# Design review: a minibinder for a bacterial thioesterase

Target, a bacterial thioesterase: MSQIYRYELTVSEGTIDENGHVNNVEYLRWMLDAAVLHSESLGCTDATRAIDATWVVRTHRIEYLRPAFAGEKIVVVTWVSNFRRVQSLRKYKVIRVKDKAVLAEGETDWVFVNAKTGKLRSIPKDILALFEVLPHEKEAEVLKYLHN

Starting binder: SLRRLLREGEREARREARKALRKARRDPNKNTFSFKVEVFDPDGGLVFDKNLPFRAPGRDIEKIIREFFEFLLEQIRRFFRMLMRR

Modelled complex:
Amino acid sequence: MSQIYRYELTVSEGTIDENGHVNNVEYLRWMLDAAVLHSESLGCTDATRAIDATWVVRTHRIEYLRPAFAGEKIVVVTWVSNFRRVQSLRKYKVIRVKDKAVLAEGETDWVFVNAKTGKLRSIPKDILALFEVLPHEKEAEVLKYLHN
Amino acid sequence: SLRRLLREGEREARREARKALRKARRDPNKNTFSFKVEVFDPDGGLVFDKNLPFRAPGRDIEKIIREFFEFLLEQIRRFFRMLMRR
Repeated sequence: MSQIYRYELTVSEGTIDENGHVNNVEYLRWMLDAAVLHSESLGCTDATRAIDATWVVRTHRIEYLRPAFAGEKIVVVTWVSNFRRVQSLRKYKVIRVKDKAVLAEGETDWVFVNAKTGKLRSIPKDILALFEVLPHEKEAEVLKYLHN
Repeated sequence: SLRRLLREGEREARREARKALRKARRDPNKNTFSFKVEVFDPDGGLVFDKNLPFRAPGRDIEKIIREFFEFLLEQIRRFFRMLMRR
């Protein structure tokens, strides 16, 4: 689906803490990796760079639901929920492939900034057009079929 | 200078981490935290703005707070390194 990006990974031993679980912040790193890959796949990263702009995460929200362990196969599912003048809301689910358990959920607010000054700027329509958004009210319908 | 703004961002991140640790120690039932860092240029313009809310359930609350603090530092440094290259 062009709305949904899937980032597959295997949990490495280097992310495991003394309790045998993935360090909690690694879920957030996986989410951010998925977002960057999604943007790159649509040409967003290159188009943004070409106009001396960049995307910066302003706000994170994450809910930890279940632990992950070394060797487990994970898919991070991510999509853009909406755009506003200078920002984008992106959502995530971290899913264990074996049992389809949701391990974590998250949201990020990305802001569009001038890469030289860090100041906010309006998102060009050319960049908006690269994405097919999945609004909140359509999430249940789309994500239900992704699992099935 | 951008170097001074970076150091201000790091100081604010440290203040946020200390604040979260104090709240965790004061209220053992608290499992929701946030880091909020704003850095302003000398003219009062906002240069960097980060809000990192997170949940830290369980017995490892202070460890989780420290892990998110290190992530916050990483993000601040990445942002200002980007500006310094140009």

All structures here were modeled, and the effects on binding were estimated from them without any experimental test.

## The binder's second helix and its tail

The first step put alanine in place of Phe71 and was predicted to be very harmful. From the binder's second helix, the ring had rested against target Val25, Leu28, Arg29, Leu32 and His60. With only a methyl group left, the binder could not be placed with confidence, probably because this largely nonpolar patch needed a bulkier partner.

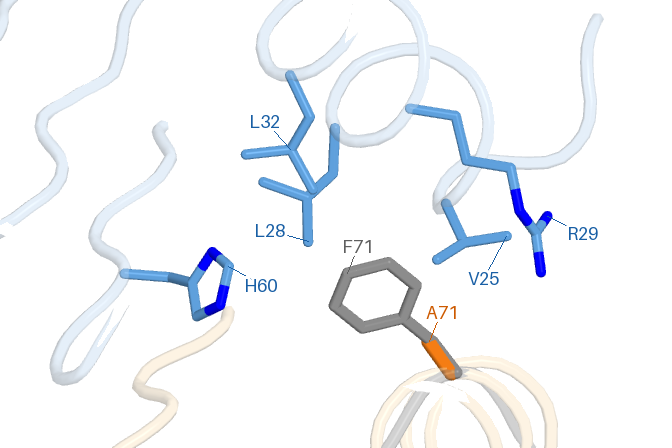
Alanine (orange) in place of Phe71 (gray), overlaid on the earlier pose, with target Val25, Leu28, Arg29, Leu32 and His60 (blue). Only one of the repeated predictions is pictured each time, with dashes for its possible hydrogen bonds; the description keeps to bonds found in a majority of the models.

Histidine in place of Glu74 was predicted to be harmful. The glutamate had formed a salt bridge with target Arg29, whereas the mostly uncharged histidine found no lasting partner. Binder Phe71 also lost touch with Arg29, suggesting that the acid helped position that arginine.

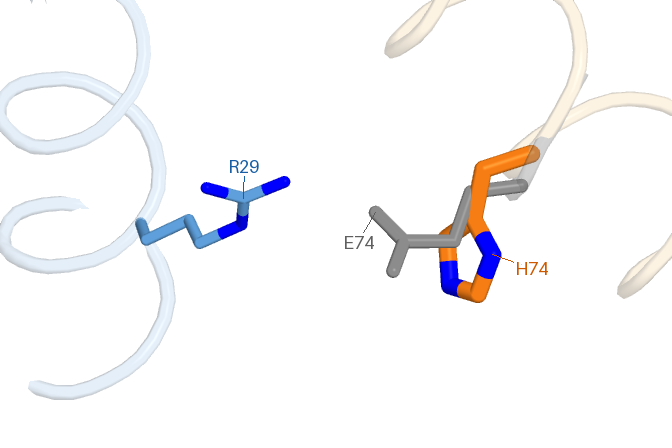
Histidine in place of Glu74, with target Arg29.

With aspartate in place of Leu83, the predicted effect was severely harmful. Leucine had lain along the target loop from Ala115 to Gly118, of which aspartate reached only Lys116. A short, charged side chain seemed a poor substitute for that nonpolar coverage, even beside a lysine.

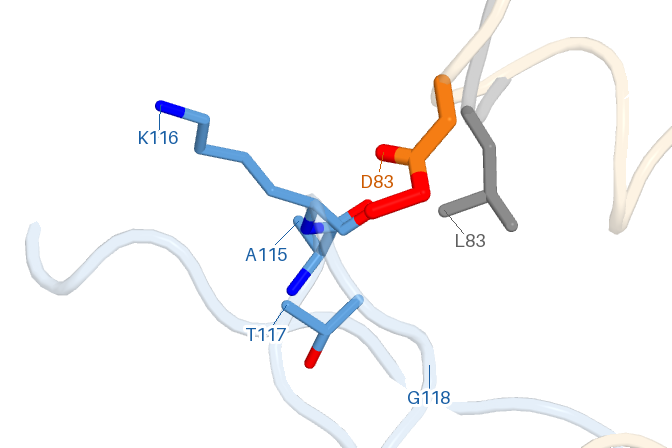
Aspartate in place of Leu83, with target Ala115, Lys116, Thr117 and Gly118.

Methionine in place of Arg86, the binder's last residue, was predicted to be harmless. It settled against target Lys116, which arginine had only grazed, while binder Asp60 came near the like charge of target Glu18. With no net gain, the starting design remained the running best.

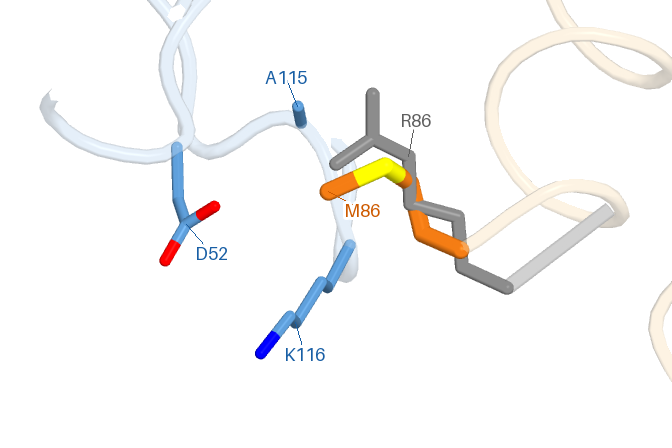
Methionine in place of Arg86, with target Asp52, Ala115 and Lys116.

## The binder's strands and the target's strand edge

The next step, tyrosine in place of Arg55, was predicted to be highly harmful. Arginine had reached from the binder's second strand to form a salt bridge with target Glu63. Tyrosine could not supply that charge, which may explain why no reliable bound arrangement emerged.

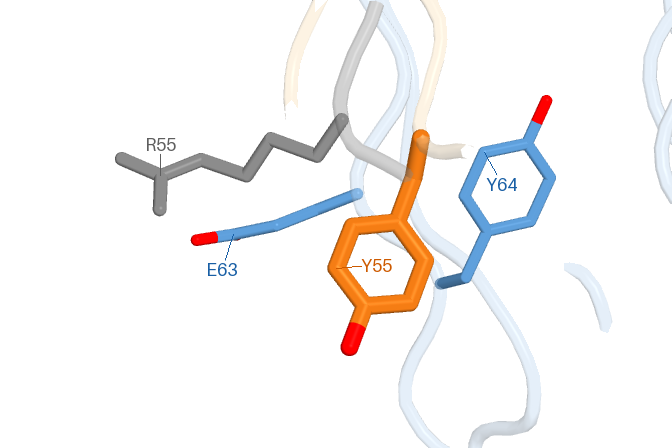
Tyrosine in place of Arg55, with target Glu63 and Tyr64.

On the same strand, threonine in place of Leu52 was predicted to be harmful. Leucine had leaned against target His60, but the smaller, more polar threonine hardly reached it, and binder Lys50 lost its hydrogen bond to that histidine. Poorer coverage of His60 was a plausible cause.

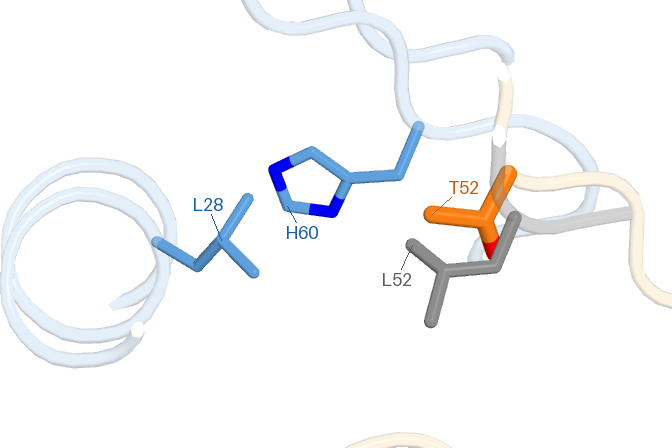
Threonine in place of Leu52, with target Leu28 and His60.

A harmful effect was also predicted for asparagine in place of Phe54. The ring had made no consistent target contact, and asparagine merely brushed target Ile62 and Tyr64. Elsewhere, binder Asp60 lost its hydrogen bond to target Asn19, and binder Phe71 parted from target His60. The ring may have braced the binder from within.

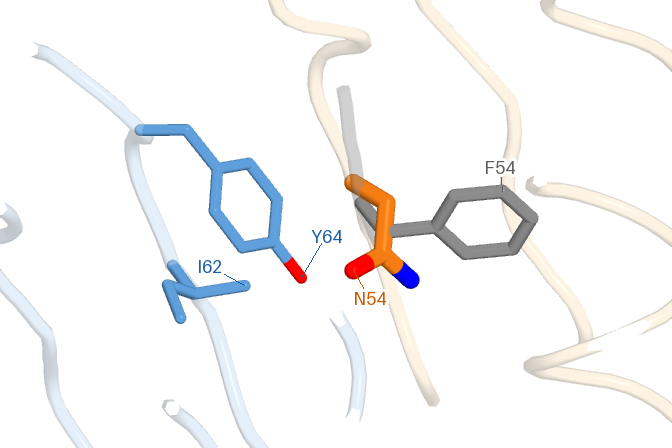
Asparagine in place of Phe54, with target Ile62 and Tyr64.

Tyrosine in place of Phe33, on the first strand, was predicted to be helpful and joined the running best. Neither ring had a steady hold on the target, so the added hydroxyl presumably acted indirectly. Binder Pro53 and Arg55 gained backbone hydrogen bonds with target Ile62, extending the pairing between the two proteins' strands. Pro53 also met target Arg61, while binder Phe71 lost contact with target Arg29.

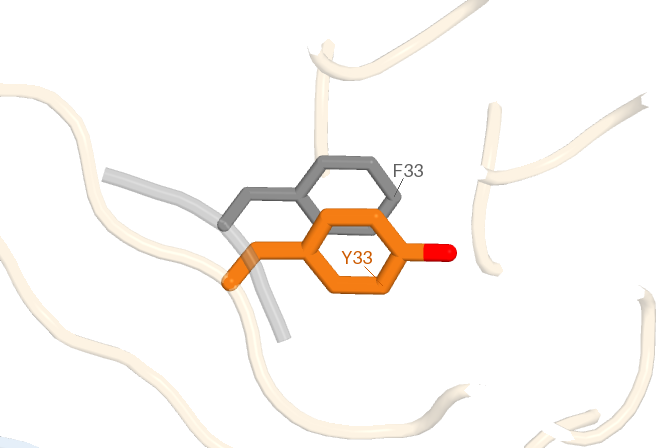
Tyrosine in place of Phe33, with no target residue near enough to show.

Alanine in place of Asp49 was predicted to be harmless but no better, and was not kept. It still touched target Arg58 without the aspartate's salt bridge, so that charge pair appeared dispensable. The new backbone bonds to target Ile62 vanished too, a caution against treating them as the whole explanation for the preceding gain.

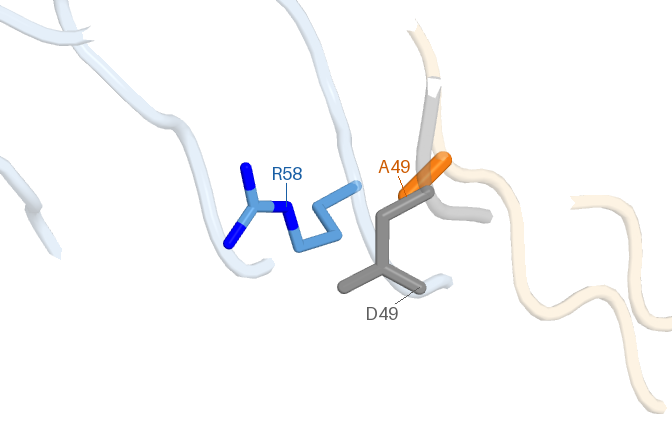
Alanine in place of Asp49, with target Arg58.

## Around target Asn24, Val25 and Tyr64

Phenylalanine in place of Glu67, on the second helix, was predicted to be very harmful. Although close to the like charge of target Asp17, the glutamate had touched target Asn23 and hydrogen-bonded to both the side chain and backbone of target Asn24. The variant's position on the target was uncertain, probably because a bulky ring could not satisfy these polar groups.

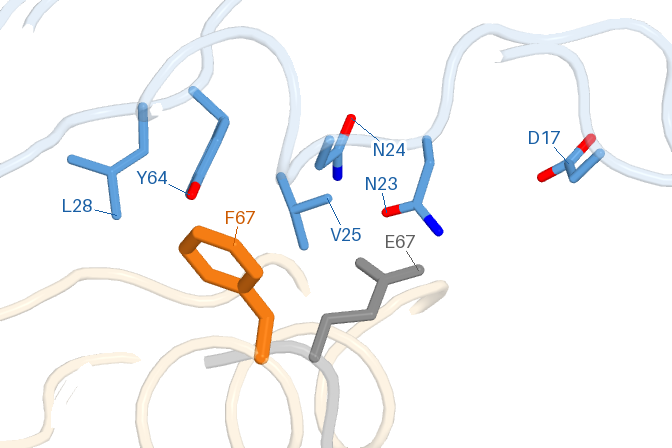
Phenylalanine in place of Glu67, with target Asp17, Asn23, Asn24, Val25, Leu28 and Tyr64.

For tryptophan in place of Phe54, the prediction was again strongly harmful. Phenylalanine had by now skimmed target Ile62, and tryptophan added only a faint touch on target Tyr64. Meanwhile, target Asn24 lost a hydrogen bond with binder Glu67 and its contact with binder Phe68. Since both a smaller polar residue and a larger aromatic one had fared poorly, position 54 seemed to need a close internal fit.

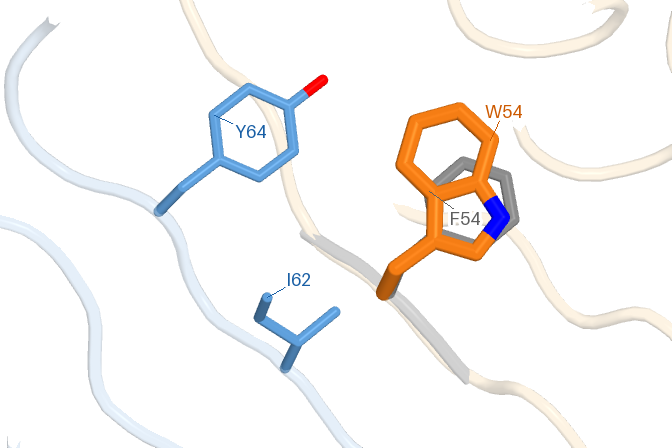
Tryptophan in place of Phe54, with target Ile62 and Tyr64.

Asparagine in place of Phe71 was predicted to be severely harmful. In the running best, the ring covered target Val25, Leu28, Leu32 and His60, and without it the model gave no trustworthy placement. As with alanine, the likely cost was the loss of a broad hydrophobic surface.

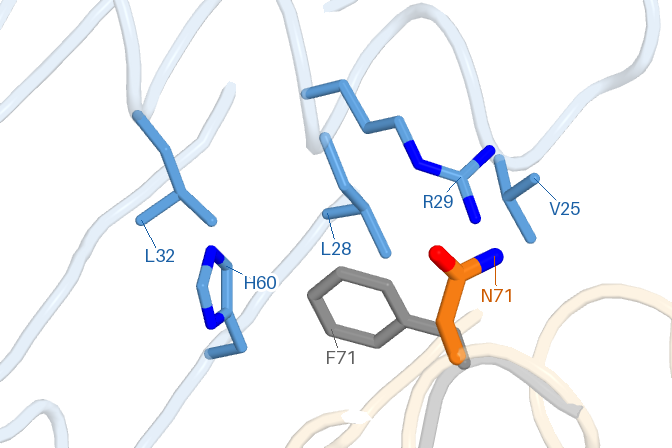
Asparagine in place of Phe71, overlaid on the earlier pose, with target Val25, Leu28, Arg29, Leu32 and His60.

Arginine in place of Lys36 was predicted to be helpful and was carried forward alongside Tyr33. This first-strand position kept its positive charge and had no stable target contact before or after. Binder Arg59, however, gained hydrogen bonds to target Asn24 and the backbone of target Arg66, while binder Asp60 lost its bond to target Asn19. This exchange in the binder's loop may have supplied the benefit, though the contacts did not show how the swap brought it about.

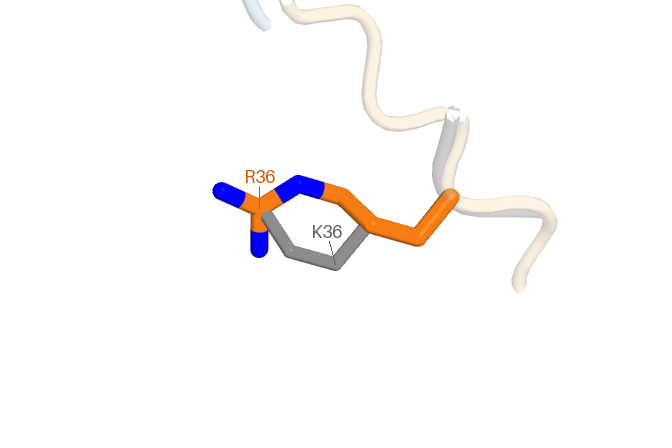
Arginine in place of Lys36, with no target residue close enough to draw.

The step to glutamine in place of Glu67 was predicted to be harmful. Glutamine preserved the hydrogen bonds to target Asn24 but only rested against target Asn23, to which glutamate was now hydrogen-bonded. Binder Arg59 also lost its newly gained bonds. The acid apparently supported this polar network better than a neutral amide of similar shape.

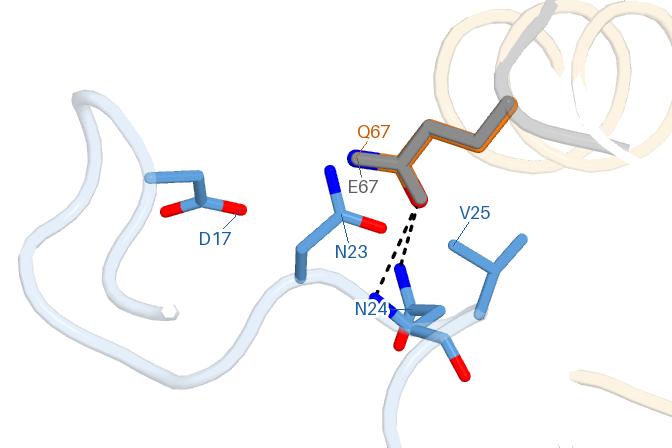
Glutamine in place of Glu67, with target Asp17, Asn23, Asn24 and Val25.

Valine in place of Ile64 was predicted to be helpful, and the running best took on this swap as well. Both side chains sat against target Asn24 from the second helix, and farther along it binder Phe79 lost contact with target Gly118. The smaller residue may have fitted more easily, but the contacts left the gain unexplained.

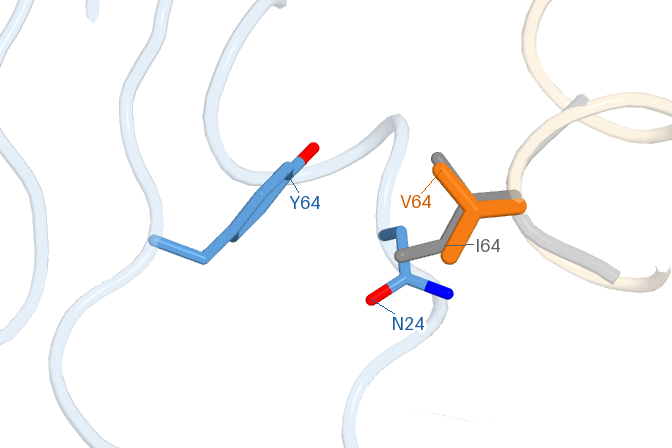
Valine in place of Ile64, with target Asn24 and Tyr64.

## Beside target Arg58 and Asp17

Glutamate in place of Asp49 was predicted to be harmless, leaving the running best unchanged. Both acids lay against target Arg58 without a salt bridge at this stage, and binder Asn51 gained a hydrogen bond to target Thr59. Together with the alanine result, this suggested a position tolerant of differences in length and charge.

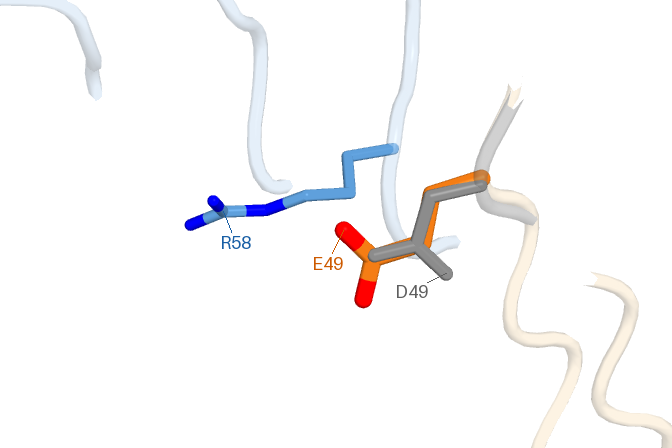
Glutamate in place of Asp49, with target Arg58.

With asparagine in place of Lys63, the predicted effect was neutral, and the swap was not kept. Lysine's salt bridge with target Asp17 gave way to glancing contacts with target Asp17 and Asn24, and binder Glu67 ended up near that same acid. The bridge seemed to contribute little overall.

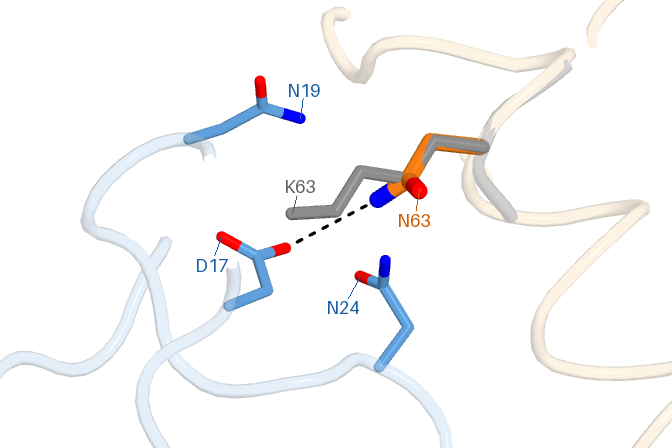
Asparagine in place of Lys63, with target Asp17, Asn19 and Asn24.

## The interface as a whole

The best design combined tyrosine in place of Phe33, arginine in place of Lys36 and valine in place of Ile64. It was predicted to be far better than the start, with a confidently modeled interface.

Final binder: SLRRLLREGEREARREARKALRKARRDPNKNTYSFRVEVFDPDGGLVFDKNLPFRAPGRDIEKVIREFFEFLLEQIRRFFRMLMRR

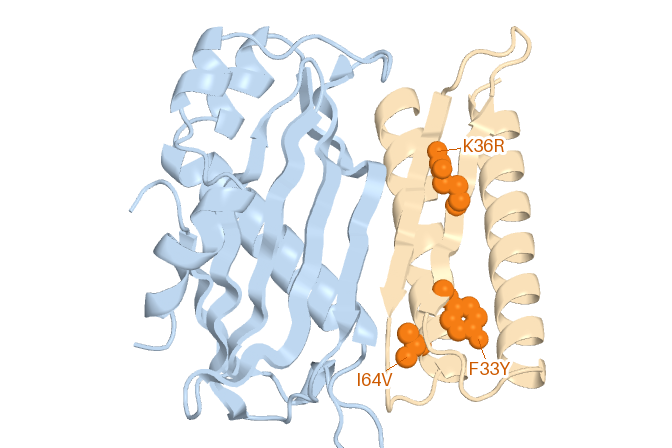
The final complex, with the target in pale blue, the binder in pale orange and binder Tyr33, Arg36 and Val64 as orange spheres.

The predictions favored a binder that paired one strand with the target and laid a helix beside it. Binder Asn51, Pro53 and Arg55 made backbone hydrogen bonds along target Arg58 to Tyr64. Sizable nonpolar side chains were preferred at binder Phe71 against target Val25, Leu28 and Leu32, at binder Leu52 against target His60, and at binder Leu83 by the target loop around Thr117. Binder Phe68, Phe79 and Met82 added further contact but were never varied.

Among polar contacts, the predictions favored binder Arg55 opposite target Glu63, binder Glu74 opposite target Arg29, and binder Glu67 at target Asn23 and Asn24. Charge mattered little at binder positions 49 and 63. The binder's Tyr33, Arg36, Phe54 and Val64 were preferred too, perhaps for how they shaped its fold. The swaps to avoid, by these predictions, were those that made the nonpolar anchors smaller or more polar, removed the charge at binder position 55, 67 or 74, or replaced Phe54 with a small polar residue or a larger ring.